Designing a helical minibinder against calpain-2

The site on the calpain-2 catalytic subunit posed a problem of mixed chemistry. Its helices presented aliphatic and aromatic side chains close to acidic and basic ones, so a binder had to cover a greasy surface while accommodating the charges around it. The target came from a spiny-rayed fish (Acanthomorphata), and the sequence used may represent a single domain. All structures and binding effects described here were computed with a model, and none was measured.

Target sequence: MDPNEVDPHFKHLFIKISGNDSEISPFELQEILNDVMKKRLDVKTDGFSLQTCRQIVGLMDRDGTSKLGLLEFHALWTKIQKYLDIFRRHDSDSSGTMSSHELREALTEAGFQVNSDVIQEVVGHYADAHYAIDFDSFIGCLVRLETLFKMFKTLDKKNSGKIVLDIQQWVCLAIN

Starting binder, 74 residues: LEELYRQYQMNTAFLEVVVERELKEVKKLIEENPGDEELKARLIERIRETIKEAFPYEPELREKYRRKVKKELQ

A model of the two together, with the target as the first chain:
């Protein structure tokens, strides 16, 4: 995406919030996202963790700086808007949370085809004791899934649906 | 329709966060430089310009943040 194709208004305000280096760190992203969520977006969140924000930056960072520039932040913003819409459509009781029972459909709408075993793992890691998923956990699982699928696709050069990993490759996937 | 409204809500929330963060920064700089009335005047004008840029079509939000500037900085 060409930087000149971003709305100049958005560009100017991004520069004001990004400071001297015109890039946003994971810590700054955490503050911005949590402040935005406080502005009454009809979702529950315990707050985006720094770990989640590091994972977001790792997913969106195209130049290896471990920070988000204008284009990367604009792309993230668009992605979060899409995910907020999906999340709200699966909050049928207006609780501000999504039930784990709706997770497969929500993941499908977000672009992820996963089987029942994957759904069980995601519920175990991202849902609370009442099997509800708040918005920051929903984003966290989507970011993690996208990262894993992209890494698998990079390694699966023959598009076979299977890869052979040595221990170092496995550790890189698991830690990420 | 609901998707467009949510996009508007989220974009407006982002712009409010931008204004609030600049207000906090301006307040800190004024407090760190007591007696520098020229700096204070420049910083107040800076936040007023940001409010205009953030809310070109939202007069209620412009007024909300203009009052906040007056209350907290003047």
């Amino acid at each position: 995406m060409d930087p000149n194709e971003v709305d100049p208004h958005f560009k100017h305000l991004f520069i004001k919030i990004s400071g001297n280096d015109s890039e946003i760190s994971p810590f700054e992203l955490q503050e911005i996202l949590n402040d935005v969520m406080k502005k009454r977006l009809d979702v529950k969140t315990d707050g985006f963790s720094l770990q989640t924000c590091r994972q977001i930056v790792g997913l969106m960072d195209r130049d290896g700086t471990s920070k988000l520039g204008l284009l990367e932040f604009h792309a993230l913003w668009t992605k979060i808007q899409k995910y907020l819409d999906i999340f709200r459509r699966h909050d049928s009781d207006s609780s501000g949370t999504m039930s784990s029972h709706e997770l497969r459909e929500a993941l499908t709408e977000a672009g992820f085809q996963v089987n029942s075993d994957v759904i069980q793992e995601v519920v175990g890691h991202y849902a609370d004791a009442h099997y509800a998923i708040d918005f920051d956990s929903f984003i966290g699982c989507l970011v993690r899934l996208e990262t894993l699928f992209k890494m698998f696709k990079t390694l699966d050069k023959k598009n076979s649906g299977k890869i052979v990993l040595d221990i170092q490759q496995w550790v890189c996937l698991a830690i990420n | 329709l609901e998707e467009l409204y949510r996009q508007y809500q989220m974009n407006t929330a982002f712009l409010e966060v931008v204004v609030e963060r600049e207000l906090k920064e301006v307040k800190k700089l004024i407090e760190e430089n007591p007696g520098d009335e020229e700096l204070k005047a420049r910083l107040i004008e800076r936040i007023r310009e940001t409010i205009k840029e953030a809310f070109p079509y939202e007069p209620e939000l412009r007024e909300k943040y203009r009052r906040k500037v007056k209350k907290e900085l003047q």

In the starting model, the binder's first helix supplied most of the interface. Its Met10, Phe14, Val17 and Val18 lay along a hydrophobic stretch of the target that included Leu13, Ile17, Val36 and Trp77, while its second helix reached the target's His9, His12 and Lys16. Each round made swaps in the current lead, initially this starting binder, and was judged against it.

Round 1 combined R6E, Q7N and M10R and ranked far worse. The binder's Arg6 had formed a salt bridge with target Asp85, Gln7 had rested on target Gln81, and Met10 had packed against target Trp77, Ile80 and Gln81. The variant could not be docked with confidence. An acid facing Asp85 and a charge in the methionine's largely nonpolar seat were both plausible causes.

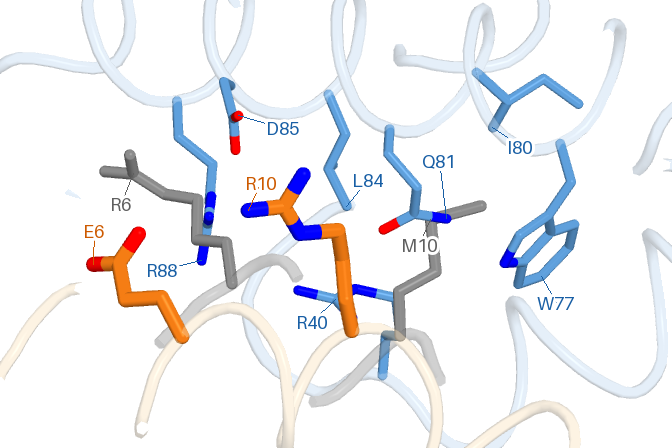
M10R and R6E near target Trp77, Ile80, Gln81, Asp85 and Arg88, with old side chains in gray, new ones in orange and target residues in blue. The close-ups each come from a single predicted structure, whose polar contacts are dashed; the discussion ignores those that don't recur across predictions.

In round 2, M10F with V17L was predicted to bind much more weakly, and no reliable pose emerged. Binder Val17 had fitted against target Asp35, Val36 and Lys39. Both swaps preserved hydrophobicity but added bulk, suggesting that shape mattered at one or both positions.

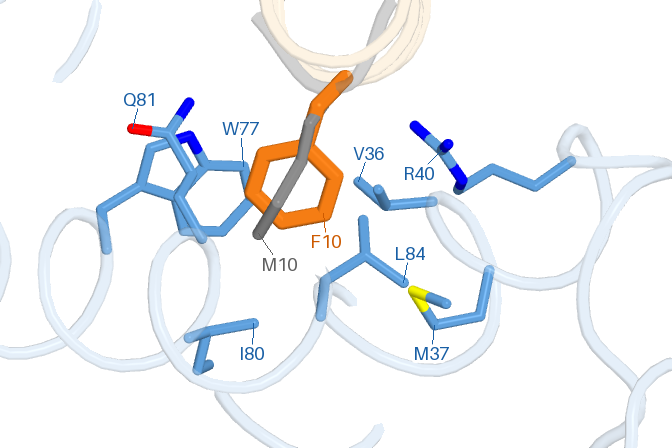
M10F among target Val36, Met37, Trp77, Ile80 and Leu84.

Round 3 brought R6N, L15A and V18A, which were predicted to boost binding greatly. The binder's Arg6 had paid for its salt bridge by sitting near the like charge of target Arg88, whereas neutral Asn6 hydrogen-bonded to both Asp85 and Arg88. Binder Ala15 still touched target Leu13, and Ala18 still touched Leu13 and Ile17. Elsewhere, binder Glu3 gained a salt bridge to target Arg89, and Met10 traded target Ile80 for Val36 and Met37, although Phe14 lost target Ile32 and Val36. Less repulsion and a better seating of the helix may both have contributed. All three swaps entered the current lead.

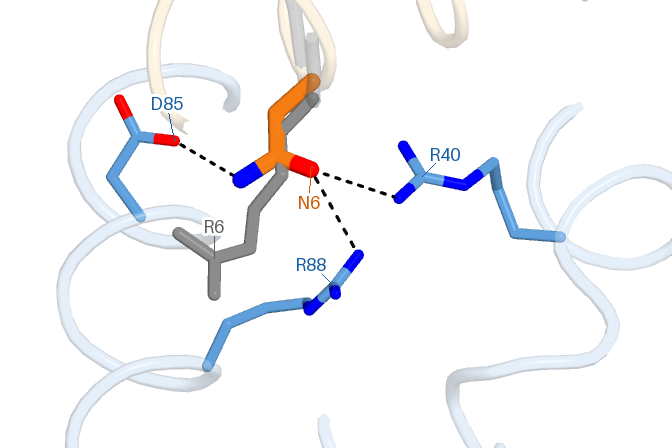
R6N beside target Arg40, Asp85 and Arg88.

E20M and Y65Q, in round 4, ranked worse. Binder Glu20 had formed a salt bridge with target Lys39, which Tyr65 only grazed, and neither replacement kept a steady contact. Losing the charge pair was the likelier cost.

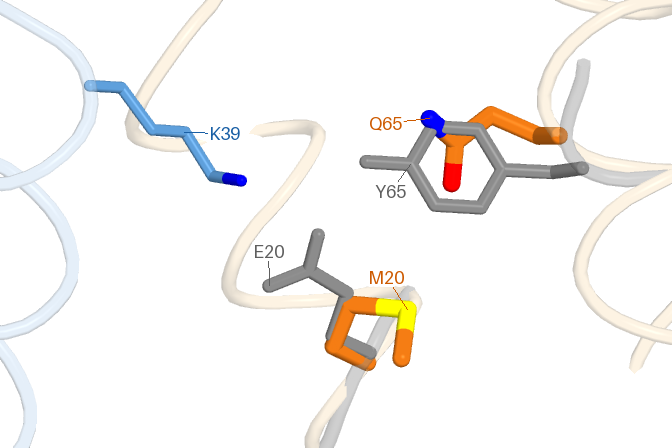
E20M and Y65Q near target Lys39.

Round 5 paired E3Q with A18K and was predicted to diminish binding sharply, leaving no dependable pose. Glutamine could not reproduce the salt bridge from binder Glu3 to target Arg89. Lysine placed a long, charged chain where binder Ala18 had met target Leu13 and Ile17, probably the more disruptive change.

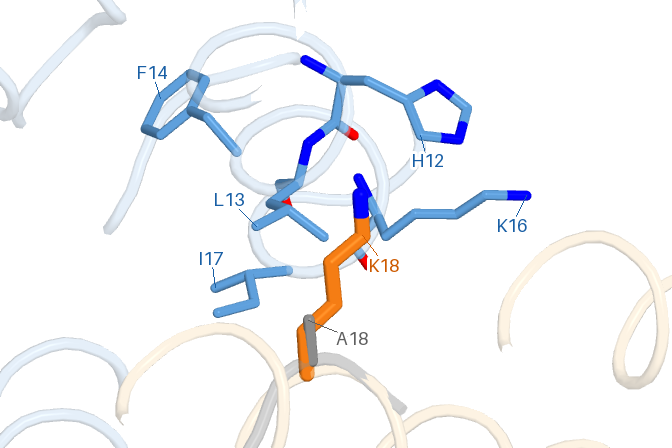
A18K near target Leu13, Lys16 and Ile17.

With M10E and E22P, round 6 also ranked far worse. In the current lead, binder Met10 nestled among target Val36, Met37, Arg40, Trp77, Gln81 and Leu84, and Glu22 formed a salt bridge with target Lys16. The variant's placement was uncertain. Burying a carboxylate could have been costly, as could a proline that both removed a charge pair and interrupted the helix's backbone hydrogen bonding.

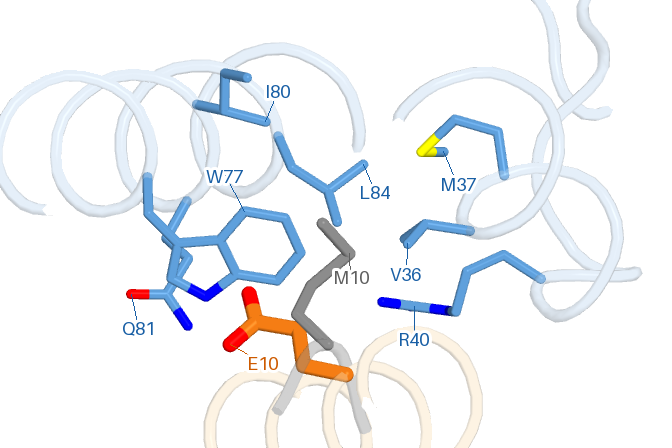
M10E among target Val36, Met37, Arg40, Trp77 and Leu84.

Round 7 tried M10A and V17K, and the variant was predicted to bind far more weakly. Again the model found no convincing arrangement. Alanine would have left much of the methionine's pocket empty, while lysine brought a charge to where binder Val17 had packed on target Asp35 and Val36.

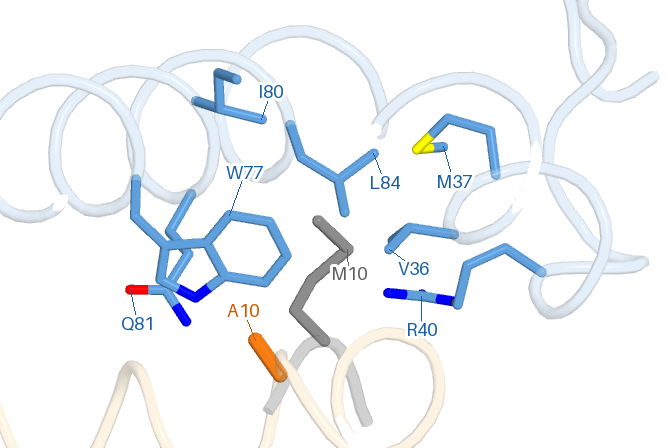
M10A among target Val36, Met37, Trp77 and Leu84.

E3L with E20D left predicted binding essentially unchanged in round 8. Binder Asp20 preserved the salt bridge to target Lys39, so either acid seemed to serve. Leu3 still packed on target Asp85, giving up both the Arg89 salt bridge and the like-charge proximity to Asp85, effects that may have cancelled. Binder Asn6 and Gln9 made new contacts with target Arg88, while Met10 lost some packing. Neither swap was kept.

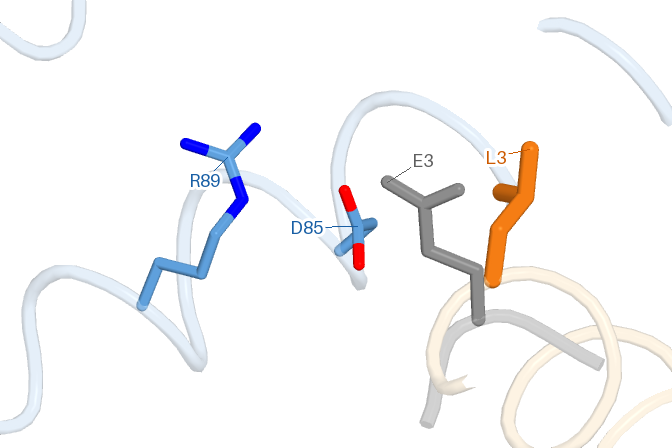
E3L beside target Asp85 and Arg89.

Round 9 introduced A15M, A18V and E49S and ranked worse. Binder Met15 reached target His9 as well as Leu13, Val18 touched the same residues that alanine had, and position 49 made no steady contact in either form. Binder Phe14 traded target Leu13 for Ile32, and Arg21 lost Ile32. Together with round 3, this suggested that extra bulk at 15 or 18 disturbed the seating of the helix.

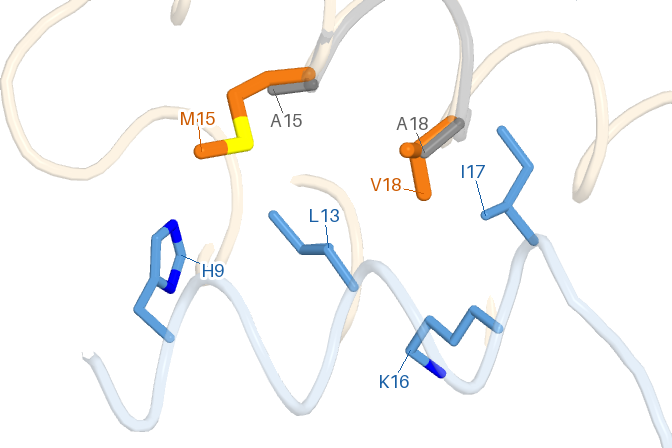
A15M and A18V near target His9, Leu13 and Ile17.

In round 10, F14R, E16D and A54R were predicted to diminish binding severely, and no trustworthy complex was obtained. Binder Phe14 had sat among target Phe10, Leu13, Ile17, Phe73 and Trp77, a poor environment for arginine's charge. The other swaps could have added to the damage, since binder Glu16 had paired with target Lys39 and Ala54 had lain just within reach of target His9 and Leu13.

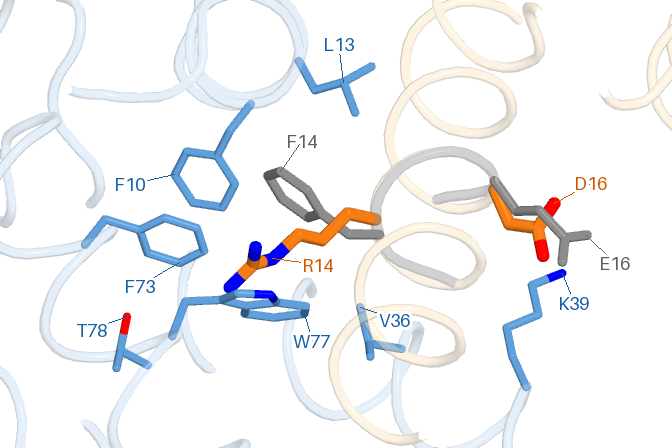
F14R and E16D near target Phe10, Leu13, Lys39, Phe73 and Trp77.

R21Y and E53Y came in round 11, giving a design predicted to bind more tightly. Binder Arg21 had formed a salt bridge with target Glu31 and touched Ile32. Tyr21 instead packed on Ile17 and Ile32 and hydrogen-bonded to Asp35, a good match for a ring with a polar tip. Binder Tyr53 kept the backbone hydrogen bond with target His9 and the packing on His12, but lost the glutamate's hydrogen bond to His12. The added nonpolar packing may have outweighed the lost polar contacts, which included binder Glu16's salt bridge to target Lys39. Both tyrosines joined the current lead.

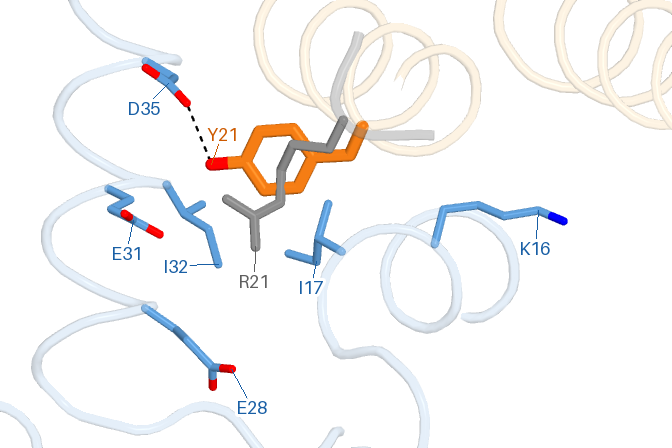
R21Y near target Ile17, Glu31, Ile32 and Asp35.

Round 12, V17N with Y21Q, ranked far worse and yielded no credible pose. Binder Val17 had packed on target Asp35, Val36 and Lys39, next to the tyrosine's contact with the target isoleucines. Amides could offer hydrogen bonds but probably made poor substitutes for that nonpolar surface.

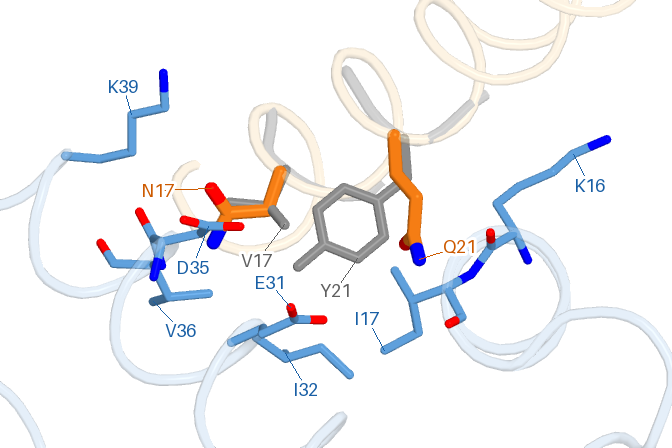
V17N and Y21Q near target Ile17, Ile32, Asp35 and Val36.

For Q9L and E22Q in round 13, the prediction was much weaker binding. Binder Gln9 had hydrogen-bonded to target Arg40, and Glu22 had paired with target Lys16. Neither replacement held a steady contact, and the binder shifted on the target. One or both of these polar links apparently helped to position the helix.

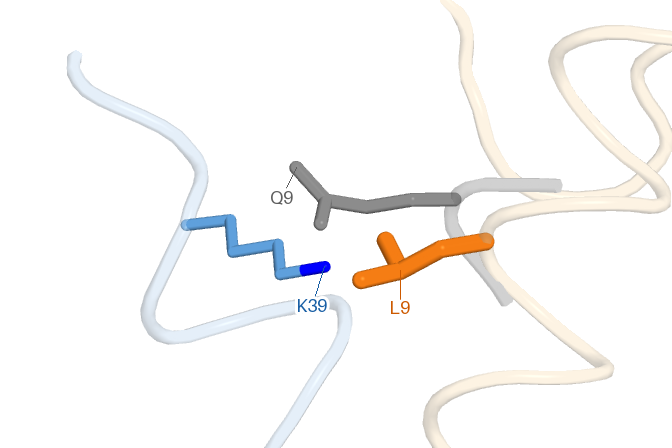
Q9L with target Lys39.

Round 14 made T12V, K52R and K70E and ranked about the same. None of these binder positions touched the target steadily before or after. Binder Gln9 lost its hydrogen bond to target Arg40 at no evident cost, which pointed toward Glu22 as the more important loss in round 13. The current lead was retained.

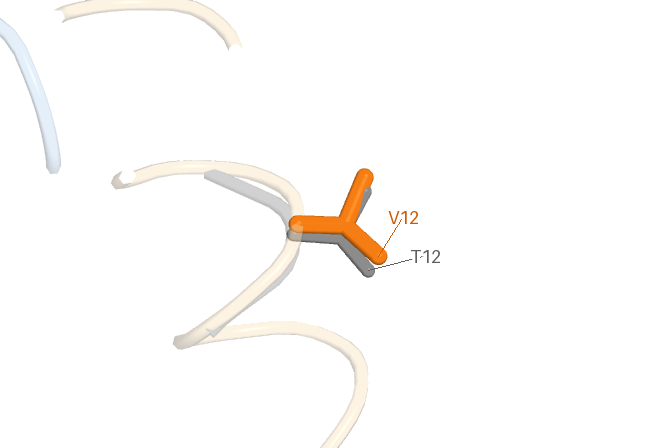
T12V, with no target residue close enough to be drawn.

E3R and A54D were predicted to diminish binding in round 15. Binder Arg3 still packed on target Asp85 but lost the salt bridge to Arg89. Binder Asp54 replaced alanine's backbone hydrogen bond to target His9 with hydrogen bonds to His9 and His12 and a salt bridge to Lys16, while binder Thr50 lost its packing on Lys16. The contacts did not clearly explain the decline, though stripping water from an aspartate can cost more than its new bonds return.

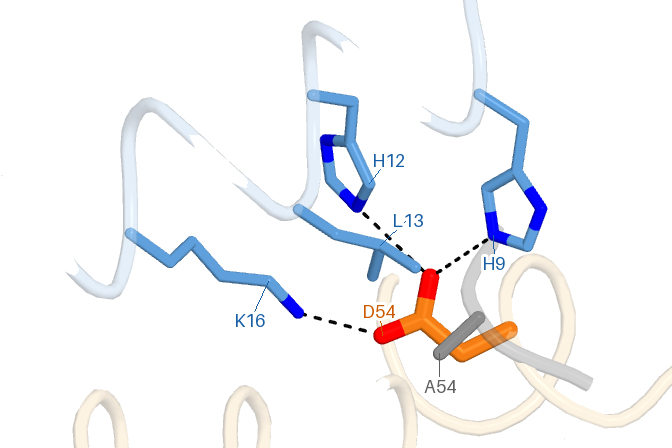
A54D near target His9, His12 and Lys16.

In round 16, Q7E with F14Q ranked far worse, and the binder could not be placed reliably. Binder Gln7 had packed on target Gln81 and made a backbone hydrogen bond with it. As in round 10, a polar side chain at binder position 14 probably could not replace the ring in the target's aromatic pocket.

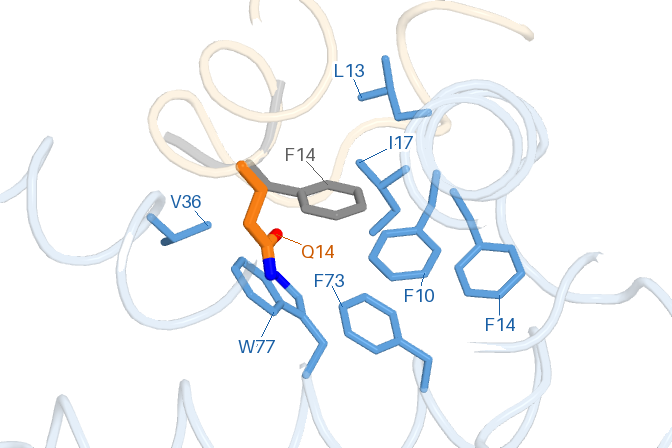
F14Q among target Phe10, Leu13, Ile17, Phe73 and Trp77.

Round 17 combined Y5R and E25R and was predicted to boost binding. Neither original residue had made steady contact with the target, nor did binder Arg5. Arg25, however, was long enough to donate a hydrogen bond to the backbone of target Lys16, and binder Asn6 gained one to target Arg40. Arg25 offered the more direct explanation, though it was not tested alone. Both swaps were kept.

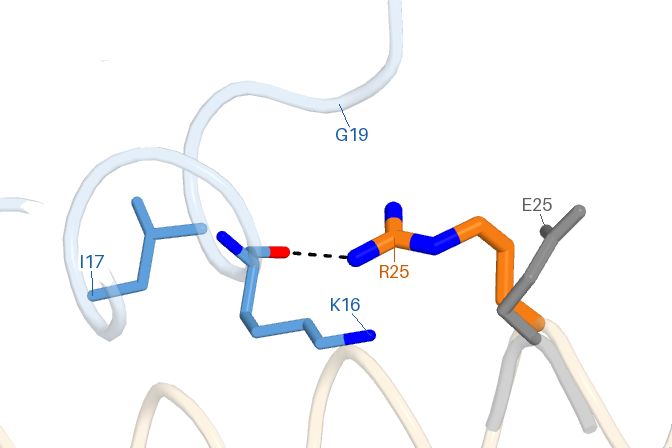
E25R near target Lys16, Ile17 and Gly19.

This variant was the best overall. It carried Y5R, R6N, L15A, V18A, R21Y, E25R and E53Y, ranked far better than the start, and had a confidently predicted interface.

Final binder: LEELRNQYQMNTAFAEVAVEYELKRVKKLIEENPGDEELKARLIERIRETIKYAFPYEPELREKYRRKVKKELQ

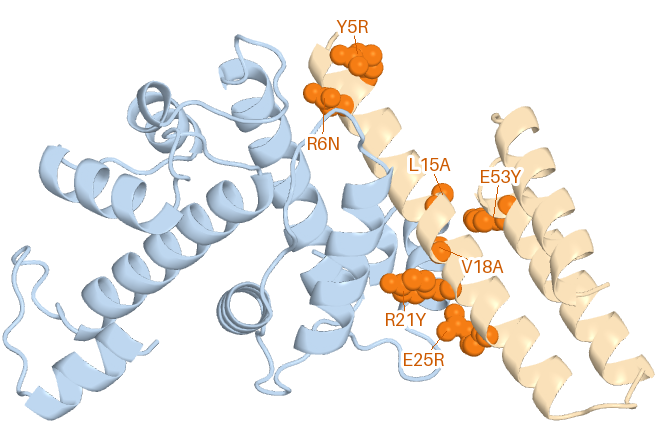
The whole final complex, with the target in pale blue, the binder in pale orange and side chains that differ from the start as orange spheres.

The predictions favored a closely fitted hydrophobic face on the binder's first helix: flexible Met10 between target Val36, Met37, Trp77 and Leu84, aromatic Phe14 against target Phe10, Phe73 and Trp77, and compact Val17 on target Val36. Every variant that altered one of these ranked far worse, although each carried other swaps too. Small residues were favored at binder positions 15 and 18, over target Leu13, as were tyrosines at 21, by target Ile32 and Asp35, and at 53, by target His9 and His12.

Around that face, the predictions favored a neutral hydrogen-bonding residue at binder position 6 among target Arg40, Asp85 and Arg88, an acid at 20 for target Lys39, and an acid at 22 and an arginine at 25 for the side chain and backbone, respectively, of target Lys16. Binder Asn11, which hydrogen-bonded to target Trp77 and Gln81, was never varied. The changes to avoid, on these predictions, were charged or polar groups in the hydrophobic face, added bulk where the helix already fitted closely, charged replacements for binder Ala54, and loss of the acids that paired with the target's lysines.